The starting design is a 64-residue minibinder that lays two helices against the strands and loops of its target, a polymer-forming cytoskeletal protein from Gammaproteobacteria. Every structure and binding outcome here is a computer prediction, not an experimental measurement.

Target sequence: MRSLVLISVLLASSTALAAGDDISKVNKSITADAGAEYGDLSTVNGSVTVSEGAVAESVETVNGSVRLRDRASVESAETVNGSVTLGQDVAVADDVSTVNGAITVERGGRIGGKVETVNGRIKIEATEVGNGLSTVNGDVTVGADSYVRGGILIEKPKGNWFNSGKSRPPRVVIGPNATVDGVLDFRREVELYVHTSAKVGTIKGATAKSFSGATP

Starting binder: SIEEEMEEIKEEMEELIFLNNRAIFDYAEGKIPKEEKEKKLEKYGIRYLKLRKKLRKLKKKLAQ

Predicted structure:
């Protein structure tokens, strides 16, 4: 009904004005349409999905996941209680972060800033990262052909308000032909595996175990 | 200073994460009803996002 009246207006002027608009919600999820351009995408209790080839600025929620589909381009992606998943050939100009959730980057990712969680794994595949990887309680996989600037930090847990006391140490894997430029700073016990073809900077707080297959 | 303001914001953001997660755990343990959890998550989340936006602006000022 509304689209019939507004079609000519959208084609002439409102399509250009709608590009780059912010979307702000509280208890609803947001989906950015494929190939469209937005400003900030923000909710609190819901997920944010940036569809294929879409462009956005800050993409964030608190209690929900962030999903960037193939070829999406955003300034930053963040949640607190949820995962952040990047599809193939996704660009993020700055940081990707969560607190309680995993971060997964499929092939061809380009992240200009850091990739950070606290409680969750970080897994990247054939991905460039500009300012390092960081977690406290989670495995880190730097998949084949990845290039990480800014090193890797595994920080000590703060306080004990949710400490189980029985979790195994984080596993850190540096895959075939991957490069980690900068310090691998392990401030707690980790299990570190470095492929024979990988290149890593200074390692603090762990002794690397070599492997030569696809996985340790 | 800008650095001092950023640190104060980061500290408040950490406290909001703690309160948010406390509400989730309290609900899961039956200590508060669903409505109270939802109101707390909404309150803490809205504040958290406002502070996150402010932090981004301050970060850009330091980069100038």
């Amino acid at each position: 009904m509304r689209s019939l009246v507004l079609i000519s207006v959208l084609l002439a002027s409102s399509t250009a004005l709608a590009a780059g608009d912010d979307i702000s919600k509280v208890n609803k999820s947001i989906t950015a349409d494929a190939g469209a351009e937005y400003g900030d995408l923000s909710t609190v209790n819901g997920s944010v999905t940036v569809s294929e080839g879409a462009v956005a600025e800050s993409v964030e929620t608190v209690n929900g996941s962030v999903r960037l589909r193939d070829r999406a381009s955003v300034e930053s992606a963040e949640t607190v209680n949820g995962s952040v998943t990047l599809g193939q050939d996704v660009a993020v100009a700055d940081d990707v972060s969560t607190v309680n959730g995993a971060i997964t980057v499929e092939r061809g990712g380009r992240i200009g800033g850091k990739v950070e969680t606290v409680n969750g794994r970080i897994k990247i595949e054939a991905t460039e990262v500009g300012n390092g990887l960081s977690t406290v309680n989670g495995d880190v996989t730097v998949g084949a052909d990845s290039y990480v600037r800014g090193g890797i930090l595994i920080e000590k847990p703060k306080g004990n308000w949710f400490n189980s006391g029985k979790s195994r140490p984080p596993r850190v894997v540096i895959g075939p032909n991957a490069t980690v430029d900068g310090v691998l700073d392990f401030r707690r016990e980790v299990e570190l595996y470095v492929h024979t073809s990988a290149k890593v900077g200074t390692i603090k707080g762990a002794t690397a175990k070599s492997f030569s297959g696809a996985t340790p | 200073s800008i650095e001092e303001e950023m640190e104060e914001i980061k500290e408040e953001m950490e406290e909001l994460i703690f309160l948010n997660n406390r509400a989730i755990f309290d609900y899961a343990e039956g200590k508060i009803p669903k409505e109270e959890k939802e109101k707390k998550l909404e309150k803490y989340g809205i504040r958290y996002l406002k502070l996150r936006k402010k932090l981004r602006k301050l970060k850009k000022k330091l980069a100038q």

On the binder's first helix, Ile17 rests on the target's Val80 and Val99, and Phe18 on its Trp161, while Asn20 and Asn21 hydrogen-bond to target asparagines. The second helix sets Ile46, Tyr48 and Leu49 against target valines, then pairs Arg52, Arg56 and Lys59 with acidic side chains. Each design below is made from the best so far, called the parent, and compared with it.

## Design 1: Ala20 and Val52

Alanine goes in place of Asn20, which hydrogen-bonds to target Asn63, and valine in place of Arg52, which forms a salt bridge with target Glu78. Predicted binding is weaker.

Ala20 only grazes target Asn81, and Val52 hardly reaches target Glu60 and Glu78. Both swaps remove polar partners, so either could be responsible.

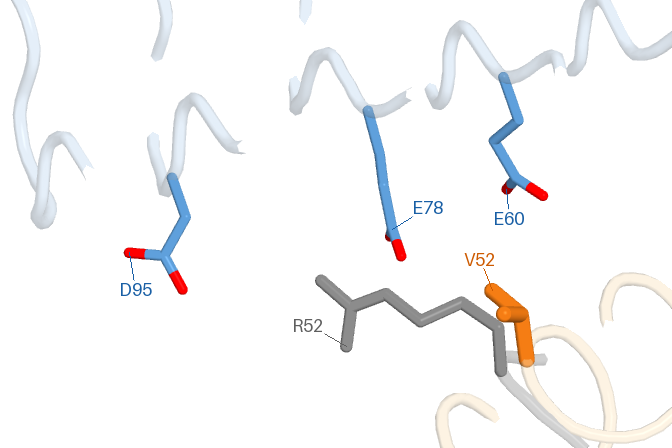
Valine (orange) in place of Arg52 (gray), with target Glu60, Glu78 and Asp95 in blue. Dashes in these pictures mark polar contacts in a single prediction; only those that persist from model to model count as bonds in the text.

## Design 2: Trp52 and Gln56

This design has tryptophan in place of Arg52 and glutamine in place of Arg56, the salt-bridge partners of target Glu78 and Glu60 respectively. The modelled interface deteriorates.

Trp52 lies against both glutamates, while Gln56 finds no lasting contact. Covering acidic groups with a ring is probably a poor substitute for balancing their charge.

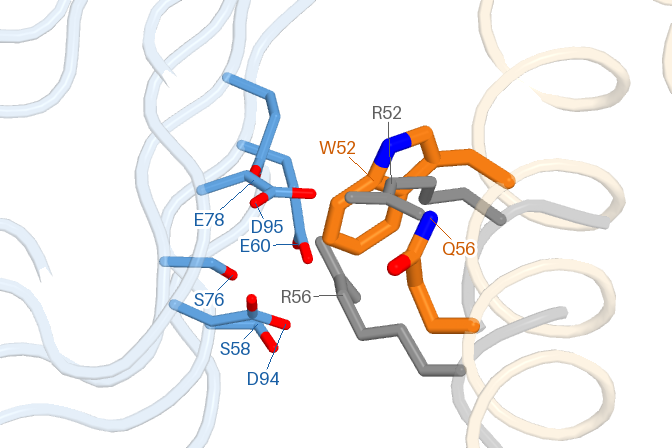
Tryptophan in place of Arg52 and glutamine in place of Arg56, near target Glu60 and Glu78.

## Design 3: Asp48 and Met56

Tyr48 hydrogen-bonds to target Glu78 and leans on target Val80. With aspartate in its place, and methionine in place of Arg56, the partner of target Glu60, predicted binding is much weaker.

No reliable pose emerges. One plausible cause is repulsion between the new aspartate and target Glu78, though the swaps cannot be separated.

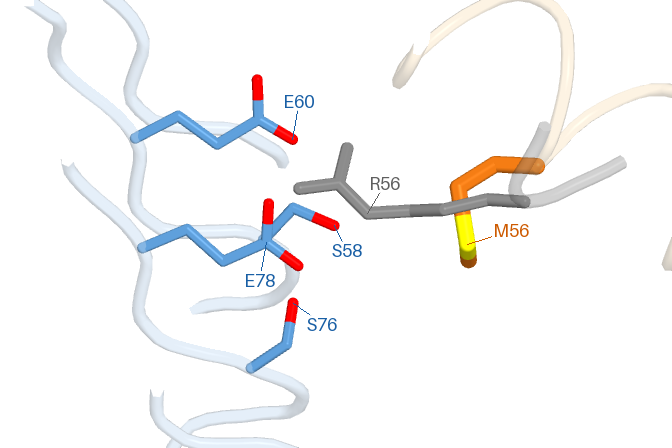
Methionine in place of Arg56, with target Ser58, Glu60 and Glu78.

## Design 4: Val46 and Leu56

Next come valine in place of Ile46, which sits against target Val26, and leucine in place of Arg56, which pairs with target Glu60. Predicted binding is essentially unchanged, and the parent stays.

Val46 merely brushes target Val44, as Leu56 does target Ser58. The original contacts seem dispensable in this parent.

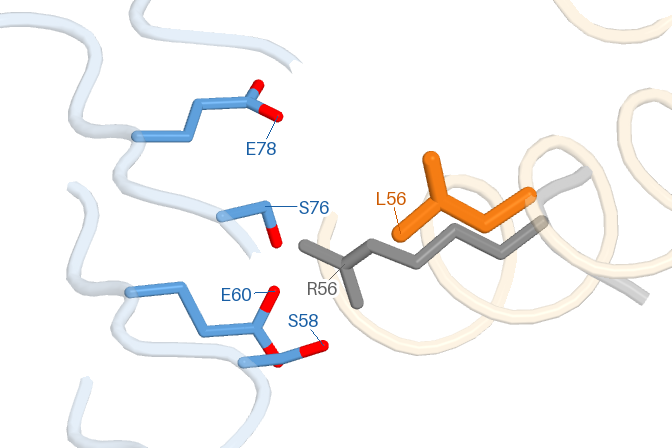
Leucine in place of Arg56, beside target Ser58 and Glu60.

## Design 5: Ala46 and Trp48

The swaps are alanine in place of Ile46, which touches target Val26, and tryptophan in place of Tyr48, which meets target Glu78 and Val80. The result is weaker predicted binding.

The binder's placement is too uncertain to read contacts from. Alanine offers less nonpolar surface and tryptophan lacks tyrosine's hydroxyl, and either may matter.

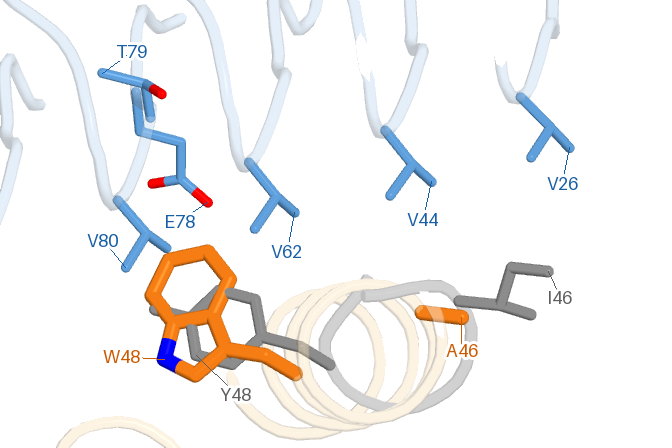
Tryptophan in place of Tyr48 and alanine in place of Ile46, with target Val26, Val44, Glu78 and Val80.

## Design 6: His25 and Ala59

Histidine goes in place of Phe25, a first-helix residue without a consistent contact, and alanine in place of Lys59, which bridges to target Asp94 and Asp95. The modelled interface deteriorates.

His25 meets target Phe162, Ala59 holds nothing, and the binder shifts. Its Asn20 and Asn21 leave target Asn63 and Asn81 for Asn100 and Asn119. A lost charged anchor or a new aromatic contact could drive that slide.

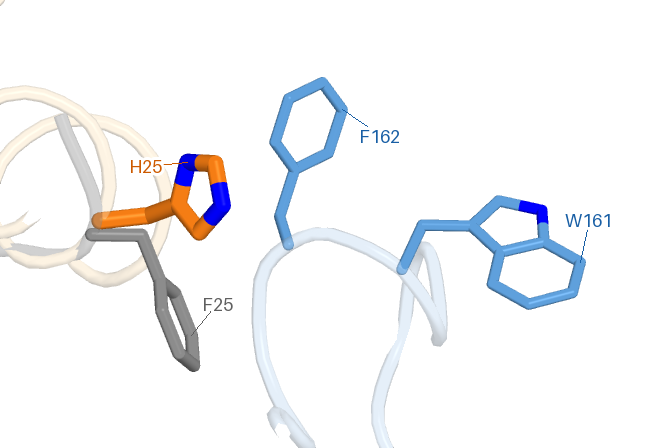
Histidine in place of Phe25 near target Trp161 and Phe162, with the old binder laid onto the new pose.

## Design 7: Lys13 and Asn52

Here lysine stands in place of Met13, which has no regular target partner, and asparagine in place of Arg52, which pairs with target Glu78. Predicted binding is much stronger, and this design becomes the parent.

Lys13 takes over the salt bridge from the first helix, while Asn52 hydrogen-bonds to target Glu60 and Glu78. The binder's Arg56 also gains a bridge to target Asp40. The swaps may be complementary, one supplying charge and the other a compact hydrogen-bond donor.

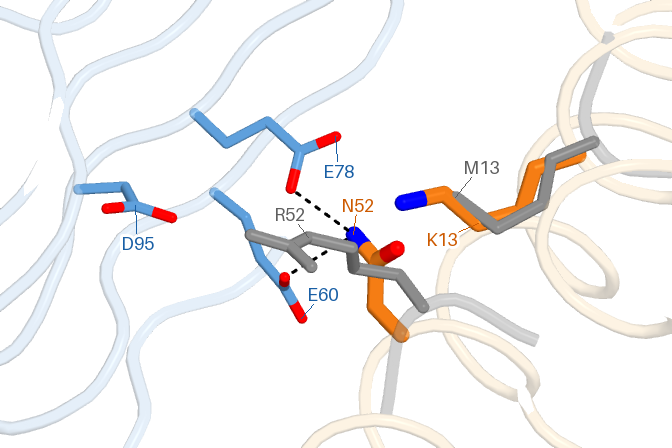
Asparagine in place of Arg52 and lysine in place of Met13, with target Glu60, Glu78 and Asp95.

## Design 8: Leu17 and Phe41

Leucine goes in place of Ile17, which covers target Val80 and Val99, and phenylalanine in place of Leu41, which skims target Val44, Asn45 and Asn63. The modelled interface deteriorates sharply.

Leu17 keeps the valine contacts and Phe41 settles against target Asn63. However, the binder loses Lys13's salt bridge and the hydrogen bonds from Asn20 and Asn21, suggesting that the new shapes disturb nearby polar pairings.

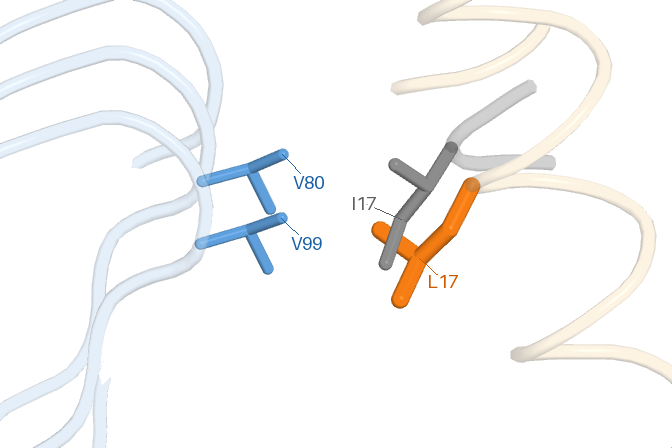
Leucine in place of Ile17, against target Val80 and Val99.

## Design 9: Ser49 and Val52

This design puts serine in place of Leu49, which lies on target Glu60 and Val62, and valine in place of Asn52, the donor to target Glu60 and Glu78. Predicted binding is far weaker.

Ser49 makes only glancing contact, and Val52 touches target Glu60 without hydrogen-bonding. Some contacts appear elsewhere, but the first helix loses its hold on target Asn63, Val80 and Asn81. Both positions probably suit their previous chemistry better.

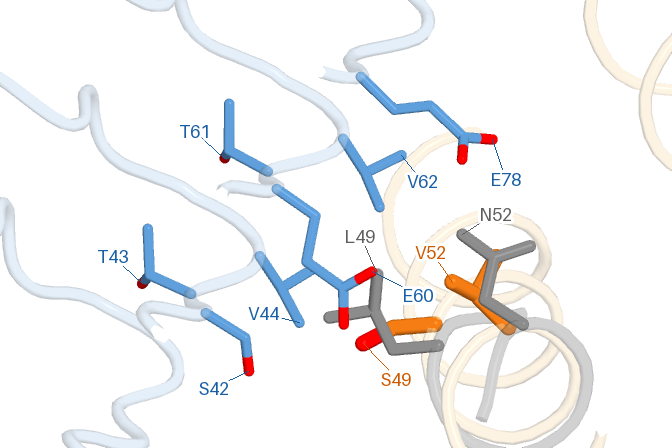
Serine in place of Leu49 and valine in place of Asn52, with target Val44, Glu60, Val62 and Glu78.

## Design 10: Met14 and Leu46

The swaps are methionine in place of Glu14, which has no persistent contact, and leucine in place of Ile46, which rests on target Val26. The modelled interface improves, and both carry forward into the new parent.

Leu46 now sits against target Val44, while Met14 remains unengaged. The binder's Lys59 regains a bridge to target Asp94, and its Glu42 stops pressing on target Asn27. Leucine's branching may fit better here, although an indirect contribution from helix-friendly methionine is possible.

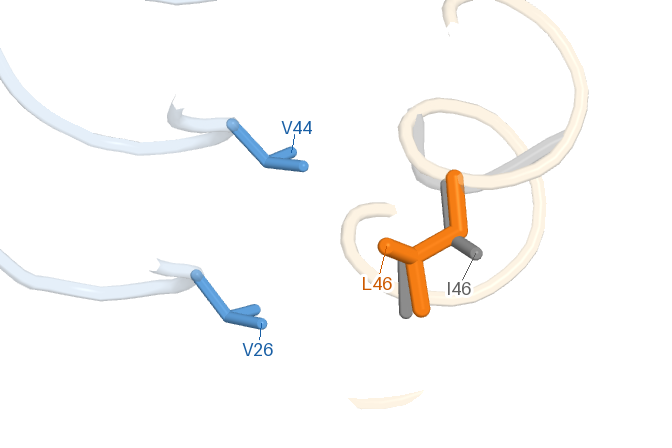
Leucine in place of Ile46, near target Val26 and Val44.

## Design 11: Gln46 and Tyr56

Glutamine goes in place of Leu46, the neighbour of target Val44, and tyrosine in place of Arg56, which now hydrogen-bonds to target Ser58 as well as pairing with Glu60. Much weaker predicted binding follows.

There is no trustworthy pose to inspect. Giving up a nonpolar contact and a positive charge together is a likely explanation.

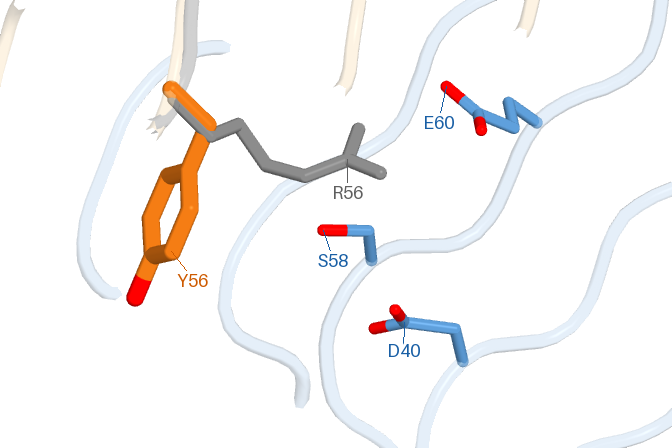
Tyrosine in place of Arg56 near target Asp40, Ser58 and Glu60, with the variant laid onto the parent's pose.

## Design 12: Tyr41 and Asn56

Tyrosine stands in place of Leu41, which lightly touches target Val44, Asn45 and Asn63, and asparagine in place of Arg56, which holds target Ser58 and Glu60. The modelled interface deteriorates badly.

Tyr41 leans on target Asn63, but Asn56 scarcely reaches target Ser58. The binder's Asn21, Glu42 and Lys59 also lose polar links. Added bulk at 41 or lost reach and charge at 56 could be to blame.

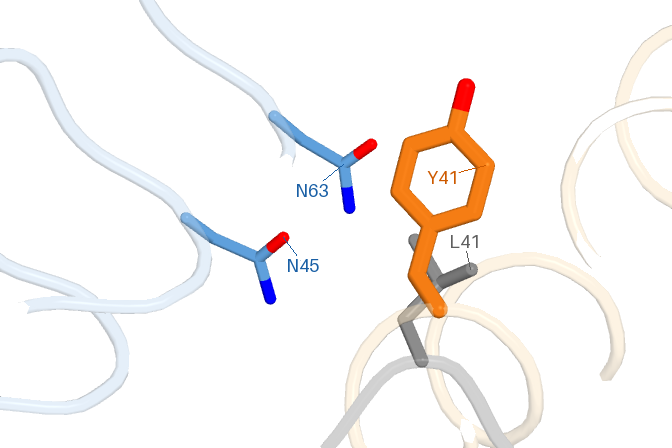
Tyrosine in place of Leu41, beside target Asn45 and Asn63.

## Design 13: Met17 and Leu56

With methionine in place of Ile17, on target Val80 and Val99, and leucine in place of Arg56, on target Ser58 and Glu60, predicted binding is far weaker.

Met17 still covers the valines, but Leu56 is disengaged and the binder's Tyr48 no longer lies against target Glu78. Leu56 is tolerated in design 4, so either methionine fits poorly or the arginine matters more in this parent.

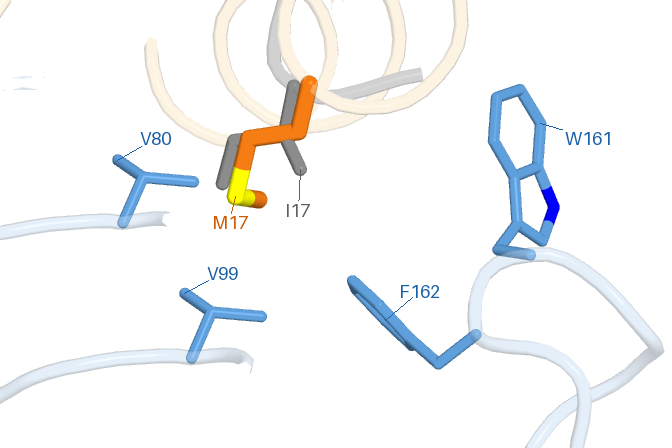
Methionine in place of Ile17, with target Val80, Val99, Trp161 and Phe162.

## Design 14: Asn46 and Phe48

Asparagine goes in place of Leu46, which contacts target Val44, and phenylalanine in place of Tyr48, which engages target Glu78 and Val80. The modelled interface deteriorates greatly.

Neither new residue keeps a stable contact, and the binder moves, losing hydrogen bonds to target Asn63 and Asn81. Leucine's nonpolar surface, tyrosine's hydroxyl or both may help hold it in position.

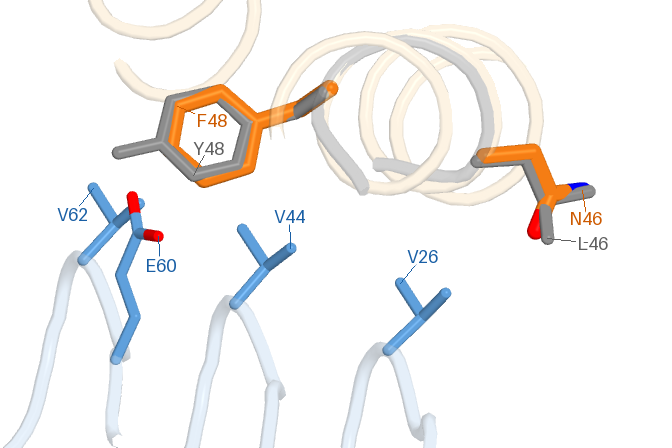
Phenylalanine in place of Tyr48 and asparagine in place of Leu46 near target Val26, Val44, Glu60 and Val62, with the old binder laid onto the new pose.

## Design 15: Gln42 and Trp48

This design has glutamine in place of Glu42, which touches target Val26 and hydrogen-bonds to target Asn27, and tryptophan in place of Tyr48, the partner of target Glu78 and Val80. Predicted binding is much weaker.

Gln42 stays on target Val26, and Trp48 spreads over target Val62, Glu78 and Val80, but neither keeps its predecessor's hydrogen bond. Broader contact apparently cannot make up for those bonds.

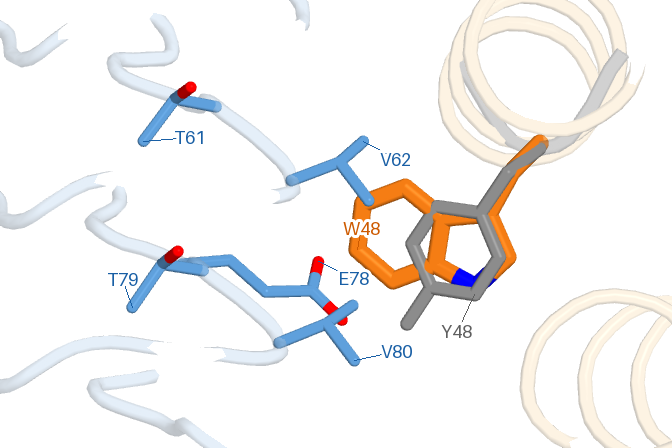
Tryptophan in place of Tyr48, with target Val62, Glu78 and Val80.

## What this target wants

Design 10 is the best overall, with a confidently modelled interface and much stronger predicted binding than the start. It carries Lys13, Met14, Leu46 and Asn52.

Final binder: SIEEEMEEIKEEKMELIFLNNRAIFDYAEGKIPKEEKEKKLEKYGLRYLKLNKKLRKLKKKLAQ

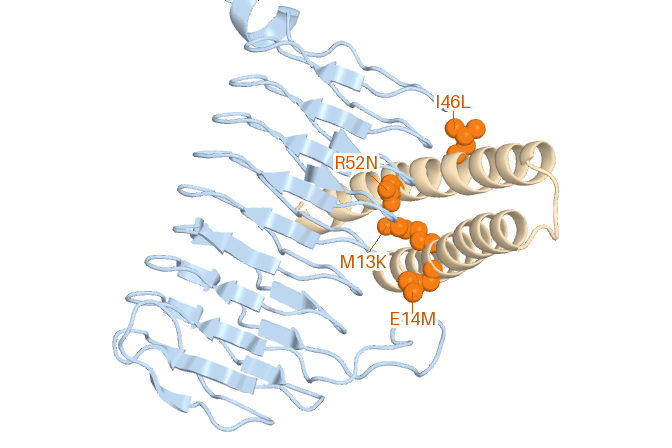
The final complex, with the target pale blue, the binder pale orange and side chains that differ from the start as orange spheres.

The predictions favor positive charges and hydrogen-bond donors facing the target's acidic residues: Lys13 and Tyr48 at target Glu78, Asn52 at Glu60 and Glu78, Arg56 at Glu60, and Lys59 at Asp94 and Asp95. Over the target's loop valines they favor branched nonpolar side chains, namely the binder's Ile17, Leu46 and Leu49. Binder Asn20, Asn21 and Glu42 add hydrogen bonds to target Asn63, Asn81 and Asn27.

Because the swaps come in pairs, cautions about single positions are inferences. Still, the predictions disfavor designs that replace Tyr48 or Ile17, put polar residues at 46 or 49, add a ring at 41, or make 52 nonpolar. Arg56 appears replaceable in the starting design, but every design that removes it from the final parent fares far worse. Above all, they favor keeping the polar pairings intact over simply adding bulk.